Designing an antibody Fv against an ATP-dependent zinc protease

The target was an ATP-dependent zinc protease from Nitrosomonas.

Target sequence: MNLFFKNKFFLCTFFLLAMEINAPAEALDGPSAALEQIDTHKKVISPEEYFWIEGQARFSARIDSGAKSTSIHAIDIEVEDAAESMMDNVGKQVSFTIMNEEGDTWSLSRRISSVTQVRNSQGVEYRYNVPLRLGWNNINKTVDVNLRDRSKMTYKLLIGRDWMNREVVIDLEQ

Starting heavy (HC) and light (LC) chains, each numbered sequentially: VH: QVQLVQSGAEVKKPGESVKVSCKASGYNVEKYSLHWVRQAPGQGLEWMGWILLALGITQYNEKFKGRVTITADKSTSTAYMELSSLRSEDTAVYYCARLTIFNGYWGQGTTVTVSS VL: DIQMTQSPSSLSASVGDRVTITCKASQNSGIYYAWYQQKPGKAPKLLISSLSRLTSGVPSRFSGSGSGTDFTLTISSLQPEDFATYFCQQHYGSLFTFGQGTKVEIK

All structures and outcomes here are computed predictions, with no experimental confirmation.

The first step was HC Phe102Tyr + HC Asn103Glu, which was predicted to bind far more weakly than the starting design. HC Phe102 had rested against target residues Glu78 to Glu80, Gln93 to Ser95 and Ser109, while HC Asn103 hydrogen-bonded to Glu78. The variant gave no reliable pose. Repulsion between the new glutamate and Glu78 is plausible, though the added hydroxyl could also have been responsible.

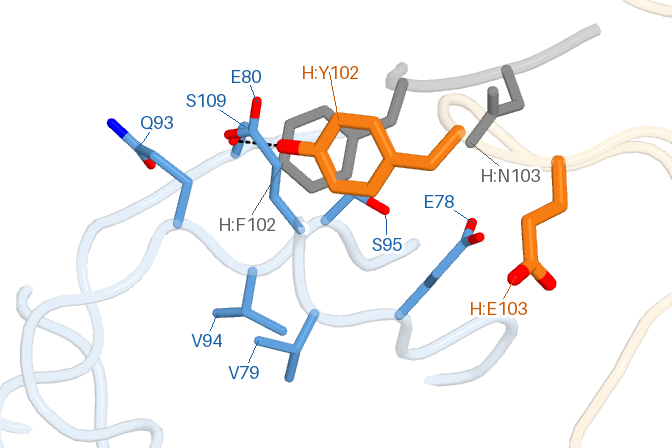
HC Phe102Tyr + HC Asn103Glu near target Glu78, Glu80 and Ser95, with old side chains gray, new ones orange and target residues blue. In every panel, a dashed line is a polar contact in that particular model; the text counts only contacts that most of the models share.

Against the unchanged starting design, LC Ile31Ser likely tied on binding. The isoleucine in CDR-L1 had lain against target Trp106 and Leu108, whereas serine found no lasting partner and the pose shifted. That hydrophobic contact seemed dispensable, but the mutation was not kept.

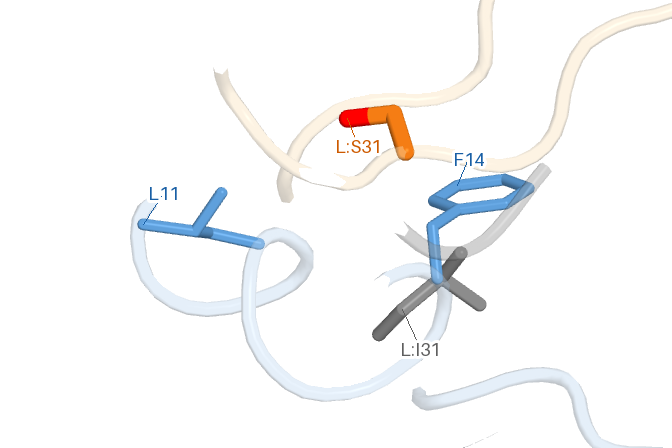
LC Ile31Ser, with the old binder laid onto the new pose and target Leu11 and Phe14 drawn.

Next came HC Ser33Ala, and predicted affinity held level. This CDR-H1 serine had hydrogen-bonded to target Asp76 through both its backbone and its hydroxyl. Alanine retained the backbone bond, suggesting that the hydroxyl added little. Serine stayed.

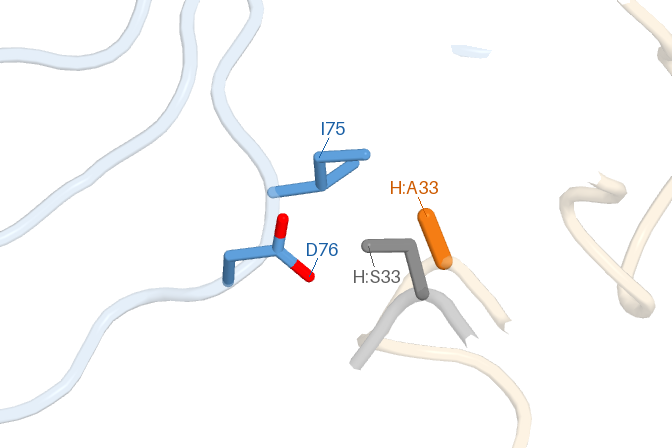
HC Ser33Ala beside target Ile75 and Asp76.

The HC Ser33Ala + HC Leu55Met + LC Ser94Arg variant was expected to bind about as tightly as the starting design. Alanine again kept the backbone bond, methionine reached target His73 as well as Ser151, and arginine formed a salt bridge with target Asp104. Meanwhile LC Gly93 lost its backbone-to-backbone bond with target Thr105. The gains and losses may have cancelled, and none of the mutations was retained.

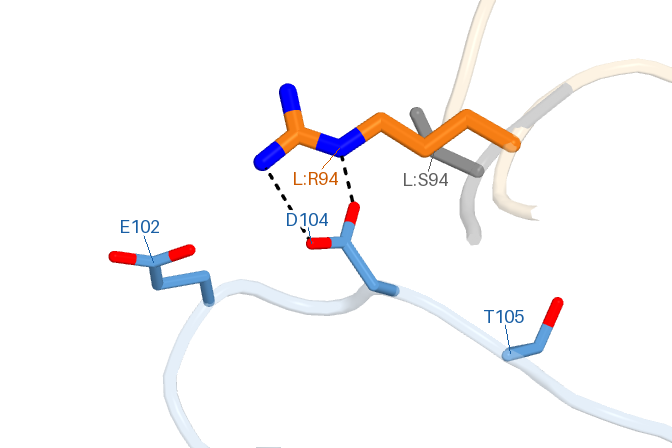
LC Ser94Arg near target Glu102, Asp104 and Thr105.

HC Thr100His was a likely tie with the starting design. Histidine preserved this CDR-H3 position's hydrogen bond to target Glu78, packed against that residue and added a bond to Ser95. The extra contacts brought no evident benefit, so threonine remained.

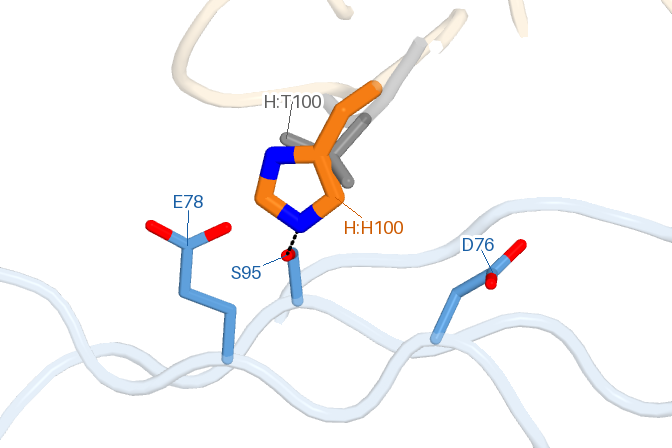
HC Thr100His near target Asp76, Glu78 and Ser95.

With HC Ser33Asp + HC Trp50Val + LC Tyr92His, predicted affinity fell far below that of the start, and no dependable pose emerged. Aspartate put a negative charge where serine had bonded to target Asp76. Valine removed the large ring that had covered target Ile75, Met99 and Thr105, and histidine replaced a tyrosine lying against target Trp106. Any of these could have hurt, and all were discarded.

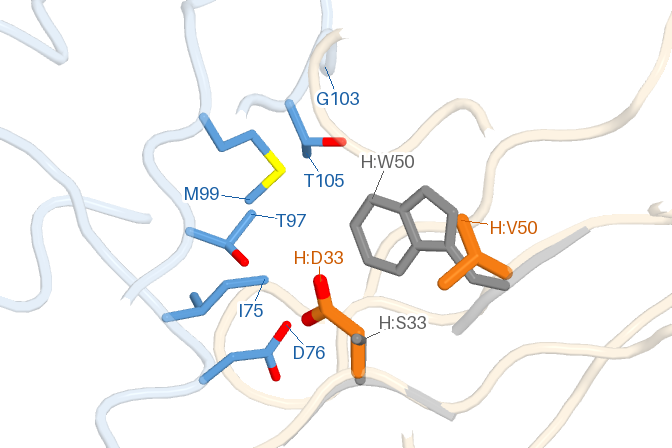
HC Ser33Asp + HC Trp50Val laid onto the earlier pose, near target Ile75, Asp76, Met99 and Thr105.

HC Tyr32Phe + LC Ser29Ile + LC His91Leu was predicted to bind about as well as the start. Phenylalanine still lay against target Asp76 and Ile77 but lacked the hydroxyl that had bonded to the Ile77 backbone. LC position 29 lost its bond to target Gln56, and LC position 91 lost those to Thr105 and Ser107. The pose shifted, and new contacts, including a salt bridge from HC Lys31 to target Asp149, may have compensated. The starting design remained the best design so far.

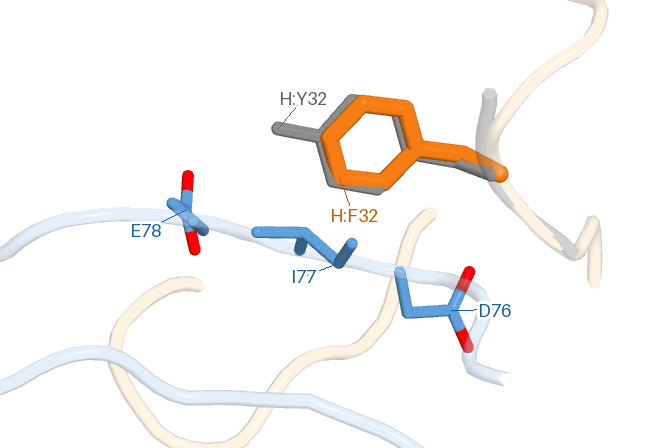
HC Tyr32Phe beside target Asp76, Ile77 and Glu78.

Against the starting design, HC Leu52Tyr likely won on binding. Leucine in CDR-H2 had touched only target Ile75. Tyrosine kept that contact, extended to Met99 and hydrogen-bonded to His73, while HC Lys31 paired with target Asp149. A ring with a polar tip seems suited to this spot, where hydrophobic residues border polar ones. This became the best design so far.

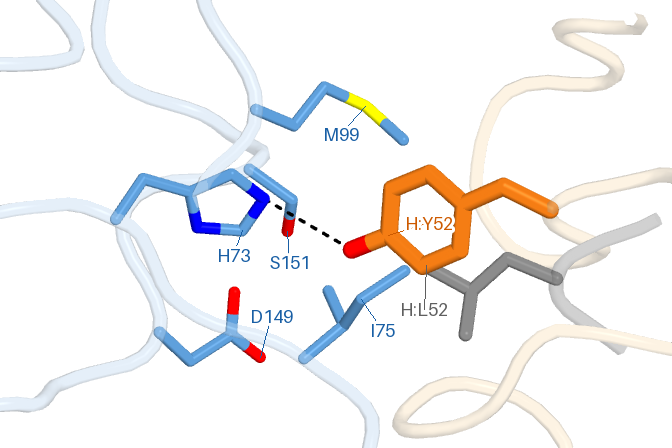
HC Leu52Tyr among target His73, Ile75, Met99 and Asp149.

Adding HC Ile101His + LC Gly30Ile lowered predicted affinity relative to that design. Like the isoleucine it replaced, histidine lay along target Ser95, Ser107 and Leu108, and it added hydrogen bonds to all three. LC Ile30 reached target Gln56, where glycine had made no stable contact. However, HC Tyr52 lost its bond to His73 and HC Lys31 its salt bridge, which may have outweighed the gains. The pair was not adopted at this step.

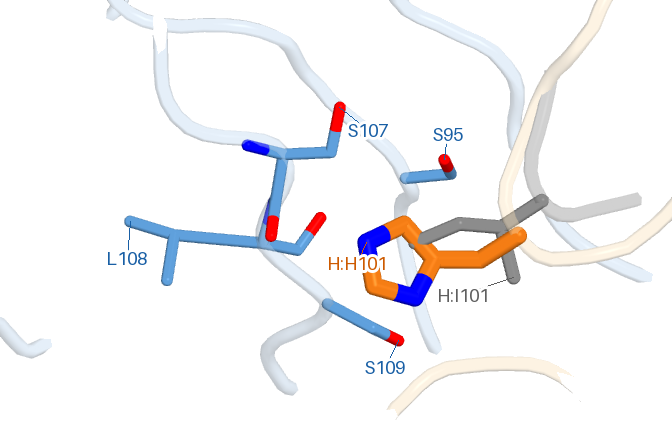
HC Ile101His against target Ser95, Ser107, Leu108 and Ser109.

The HC Leu55Tyr + HC Ile101His + LC Gly30Ile variant was expected to bind more tightly than the best design so far. HC Tyr55 covered target Ser151 and Lys152, where leucine had reached only Ser151. The pose shifted, and HC Tyr52 now bonded to target Asp149 instead of His73. HC His101 again bonded along the target strands, while LC Ile30 only grazed Gln56. Since HC Leu55Tyr was the sole difference from the previous step, it accounted for the turnaround in this background, perhaps by reseating CDR-H2. All three mutations were carried forward.

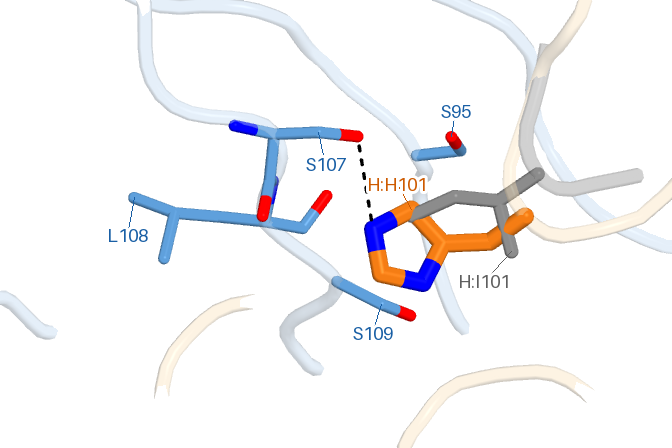
HC Ile101His beside target Ser95 and Ser107 to Ser109.

LC Ser29Lys + LC Arg53His + LC Ser94Tyr likely tied with that new design. Positions 29 and 94 only brushed the target before and after. Histidine replaced the arginine's salt bridge to target Glu80 with a hydrogen bond, suggesting that a full positive charge was not essential there. None was kept.

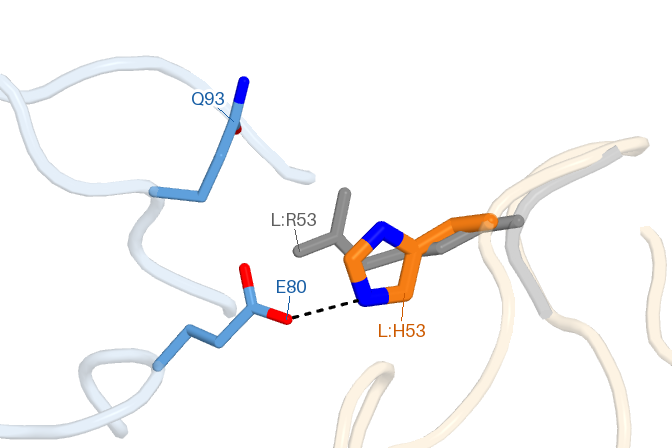
LC Arg53His near target Glu80 and Gln93.

Then came HC Tyr32Phe + LC Ile31Ser, and predicted affinity rose above the best design so far. Phenylalanine gave up the bond to the target Ile77 backbone but spread across Asp76, Ile77 and Glu78. Serine traded packing on target Gln56, Trp106 and Leu108 for a hydrogen bond to the Ser107 backbone, and neighboring LC Asn28 and Ile30 gained backbone bonds to Gln56. The smaller residue may have let CDR-L1 settle closer. Both mutations had appeared in earlier ties, so their value apparently depended on context, and neither could be credited alone. Both were carried forward.

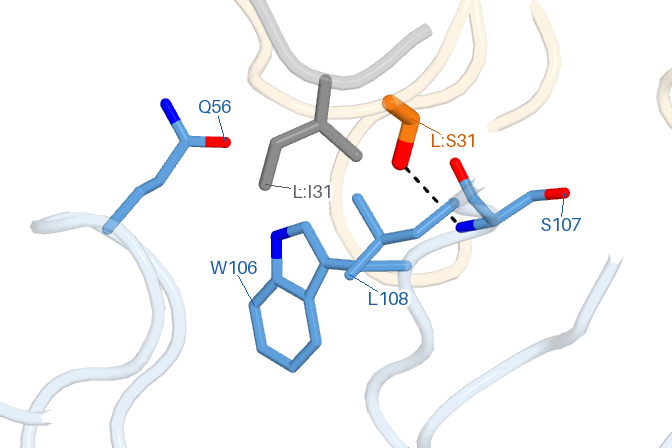
LC Ile31Ser near target Gln56, Trp106, Ser107 and Leu108.

LC Ser31Thr + LC Tyr32Gln was predicted to bind just as tightly as the best design so far. Threonine, which also carries a hydroxyl, preserved the bond to the target Ser107 backbone. Glutamine scarcely reached Ser107, where tyrosine had packed, so that ring seemed to contribute little. The design stayed unchanged.

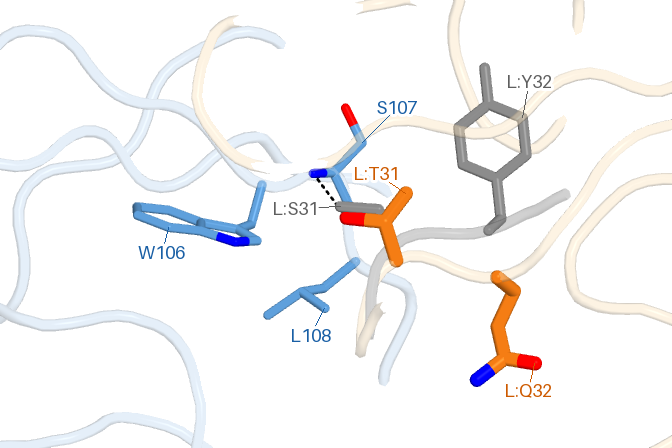
LC Ser31Thr + LC Tyr32Gln beside target Trp106, Ser107 and Leu108.

Against the same design, HC Phe32Leu + HC Arg98Lys likely lost on binding. Leucine had no lasting contact where the ring had covered target Asp76 to Glu78, and lysine formed a salt bridge with Asp76 in place of arginine's with Glu78. HC Lys31 and Ser33 also lost their backbone bonds to Asp76. The grip on this acidic stretch appeared to loosen, though the step did not separate the two mutations. Both were dropped.

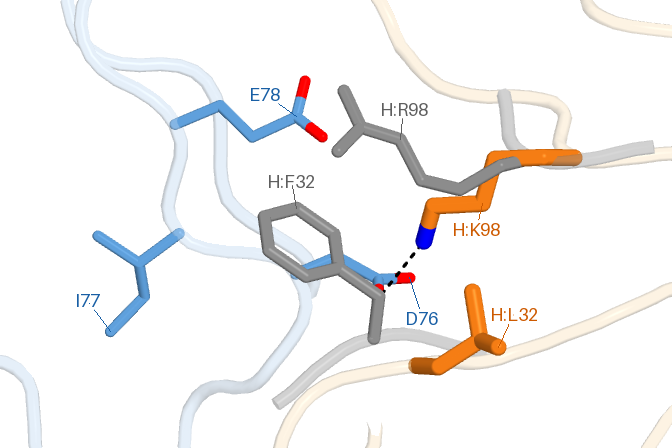
HC Phe32Leu + HC Arg98Lys near target Asp76, Ile77 and Glu78.

With HC Phe32Val alone, predicted affinity dropped sharply below the best design so far. Valine made only glancing contact with target Asp76, HC Lys31 lost its backbone bond there, and HC Phe102 lost contact with target Val79. Together with the leucine result, this suggested that an aromatic ring both covers the stretch and helps position its neighbors. Phenylalanine stayed.

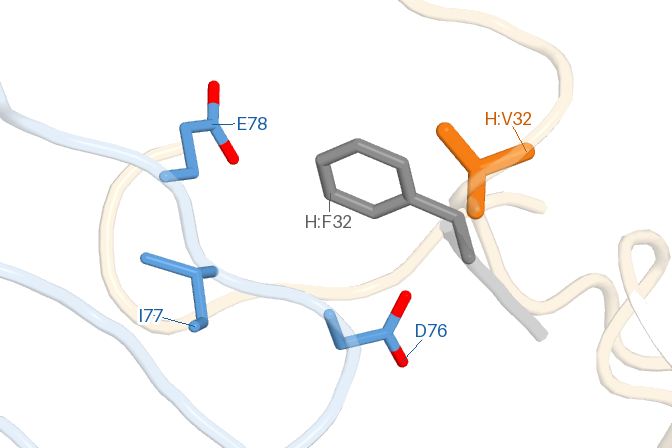
HC Phe32Val beside target Asp76, Ile77 and Glu78.

The LC Ser29Glu + LC Tyr32Ser variant was expected to match the best design so far. Position 29 still only skimmed target Gln56, while position 32 exchanged packing against target Ser107 for a backbone-to-backbone bond with it. Both positions again looked tolerant, and neither mutation was kept.

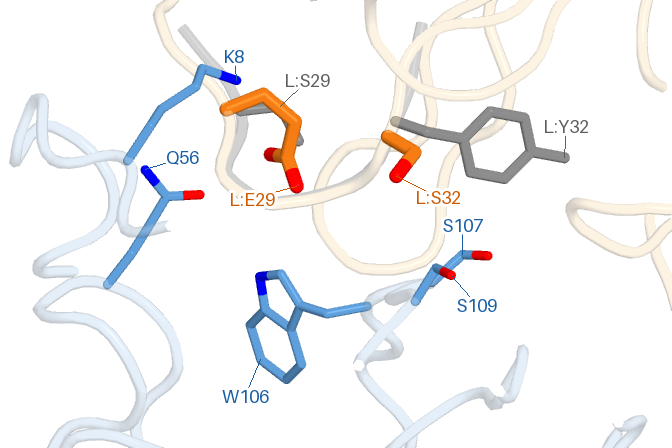
LC Tyr32Ser + LC Ser29Glu near target Gln56, Trp106 and Ser107.

The best design overall carried HC Tyr32Phe + HC Leu52Tyr + HC Leu55Tyr + HC Ile101His + LC Gly30Ile + LC Ile31Ser. It was predicted to bind far more tightly than the start, with a confidently modelled interface.

Final sequences: VH: QVQLVQSGAEVKKPGESVKVSCKASGYNVEKFSLHWVRQAPGQGLEWMGWIYLAYGITQYNEKFKGRVTITADKSTSTAYMELSSLRSEDTAVYYCARLTHFNGYWGQGTTVTVSS VL: DIQMTQSPSSLSASVGDRVTITCKASQNSISYYAWYQQKPGKAPKLLISSLSRLTSGVPSRFSGSGSGTDFTLTISSLQPEDFATYFCQQHYGSLFTFGQGTKVEIK

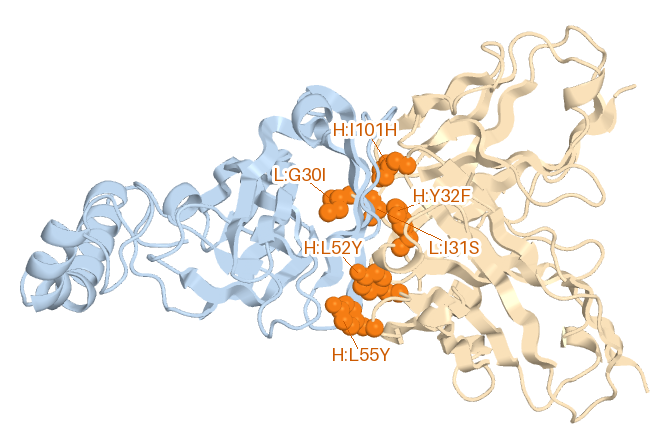
The whole final complex, with the target pale blue, the binder pale orange and side chains that differ from the start as orange spheres.

For this target, the predictions favored an aromatic ring at HC 32 over target Asp76 to Glu78, with HC Arg98, Thr100 and Asn103 supplying charged or polar partners for Glu78. They also favored tyrosines at HC 52 and 55, facing target Ile75, Asp149, Ser151 and Lys152. HC Trp50 and Phe102 provided broad packing, although neither was tested alone.

Along target Ser107 and Leu108, the preferred design used backbone-binding polar groups: serine or threonine at LC 31, and histidine at HC 101. That histidine, with LC Ile30, came out ahead only alongside HC Tyr55. LC 29, 32 and 94 tolerated varied side chains.

The predictions argued against smaller aliphatic residues at HC 32. Less certainly, because the mutations came in groups, they also argued against shrinking HC Trp50 or placing acidic residues at HC 33 and 103, beside the target's own Asp76 and Glu78.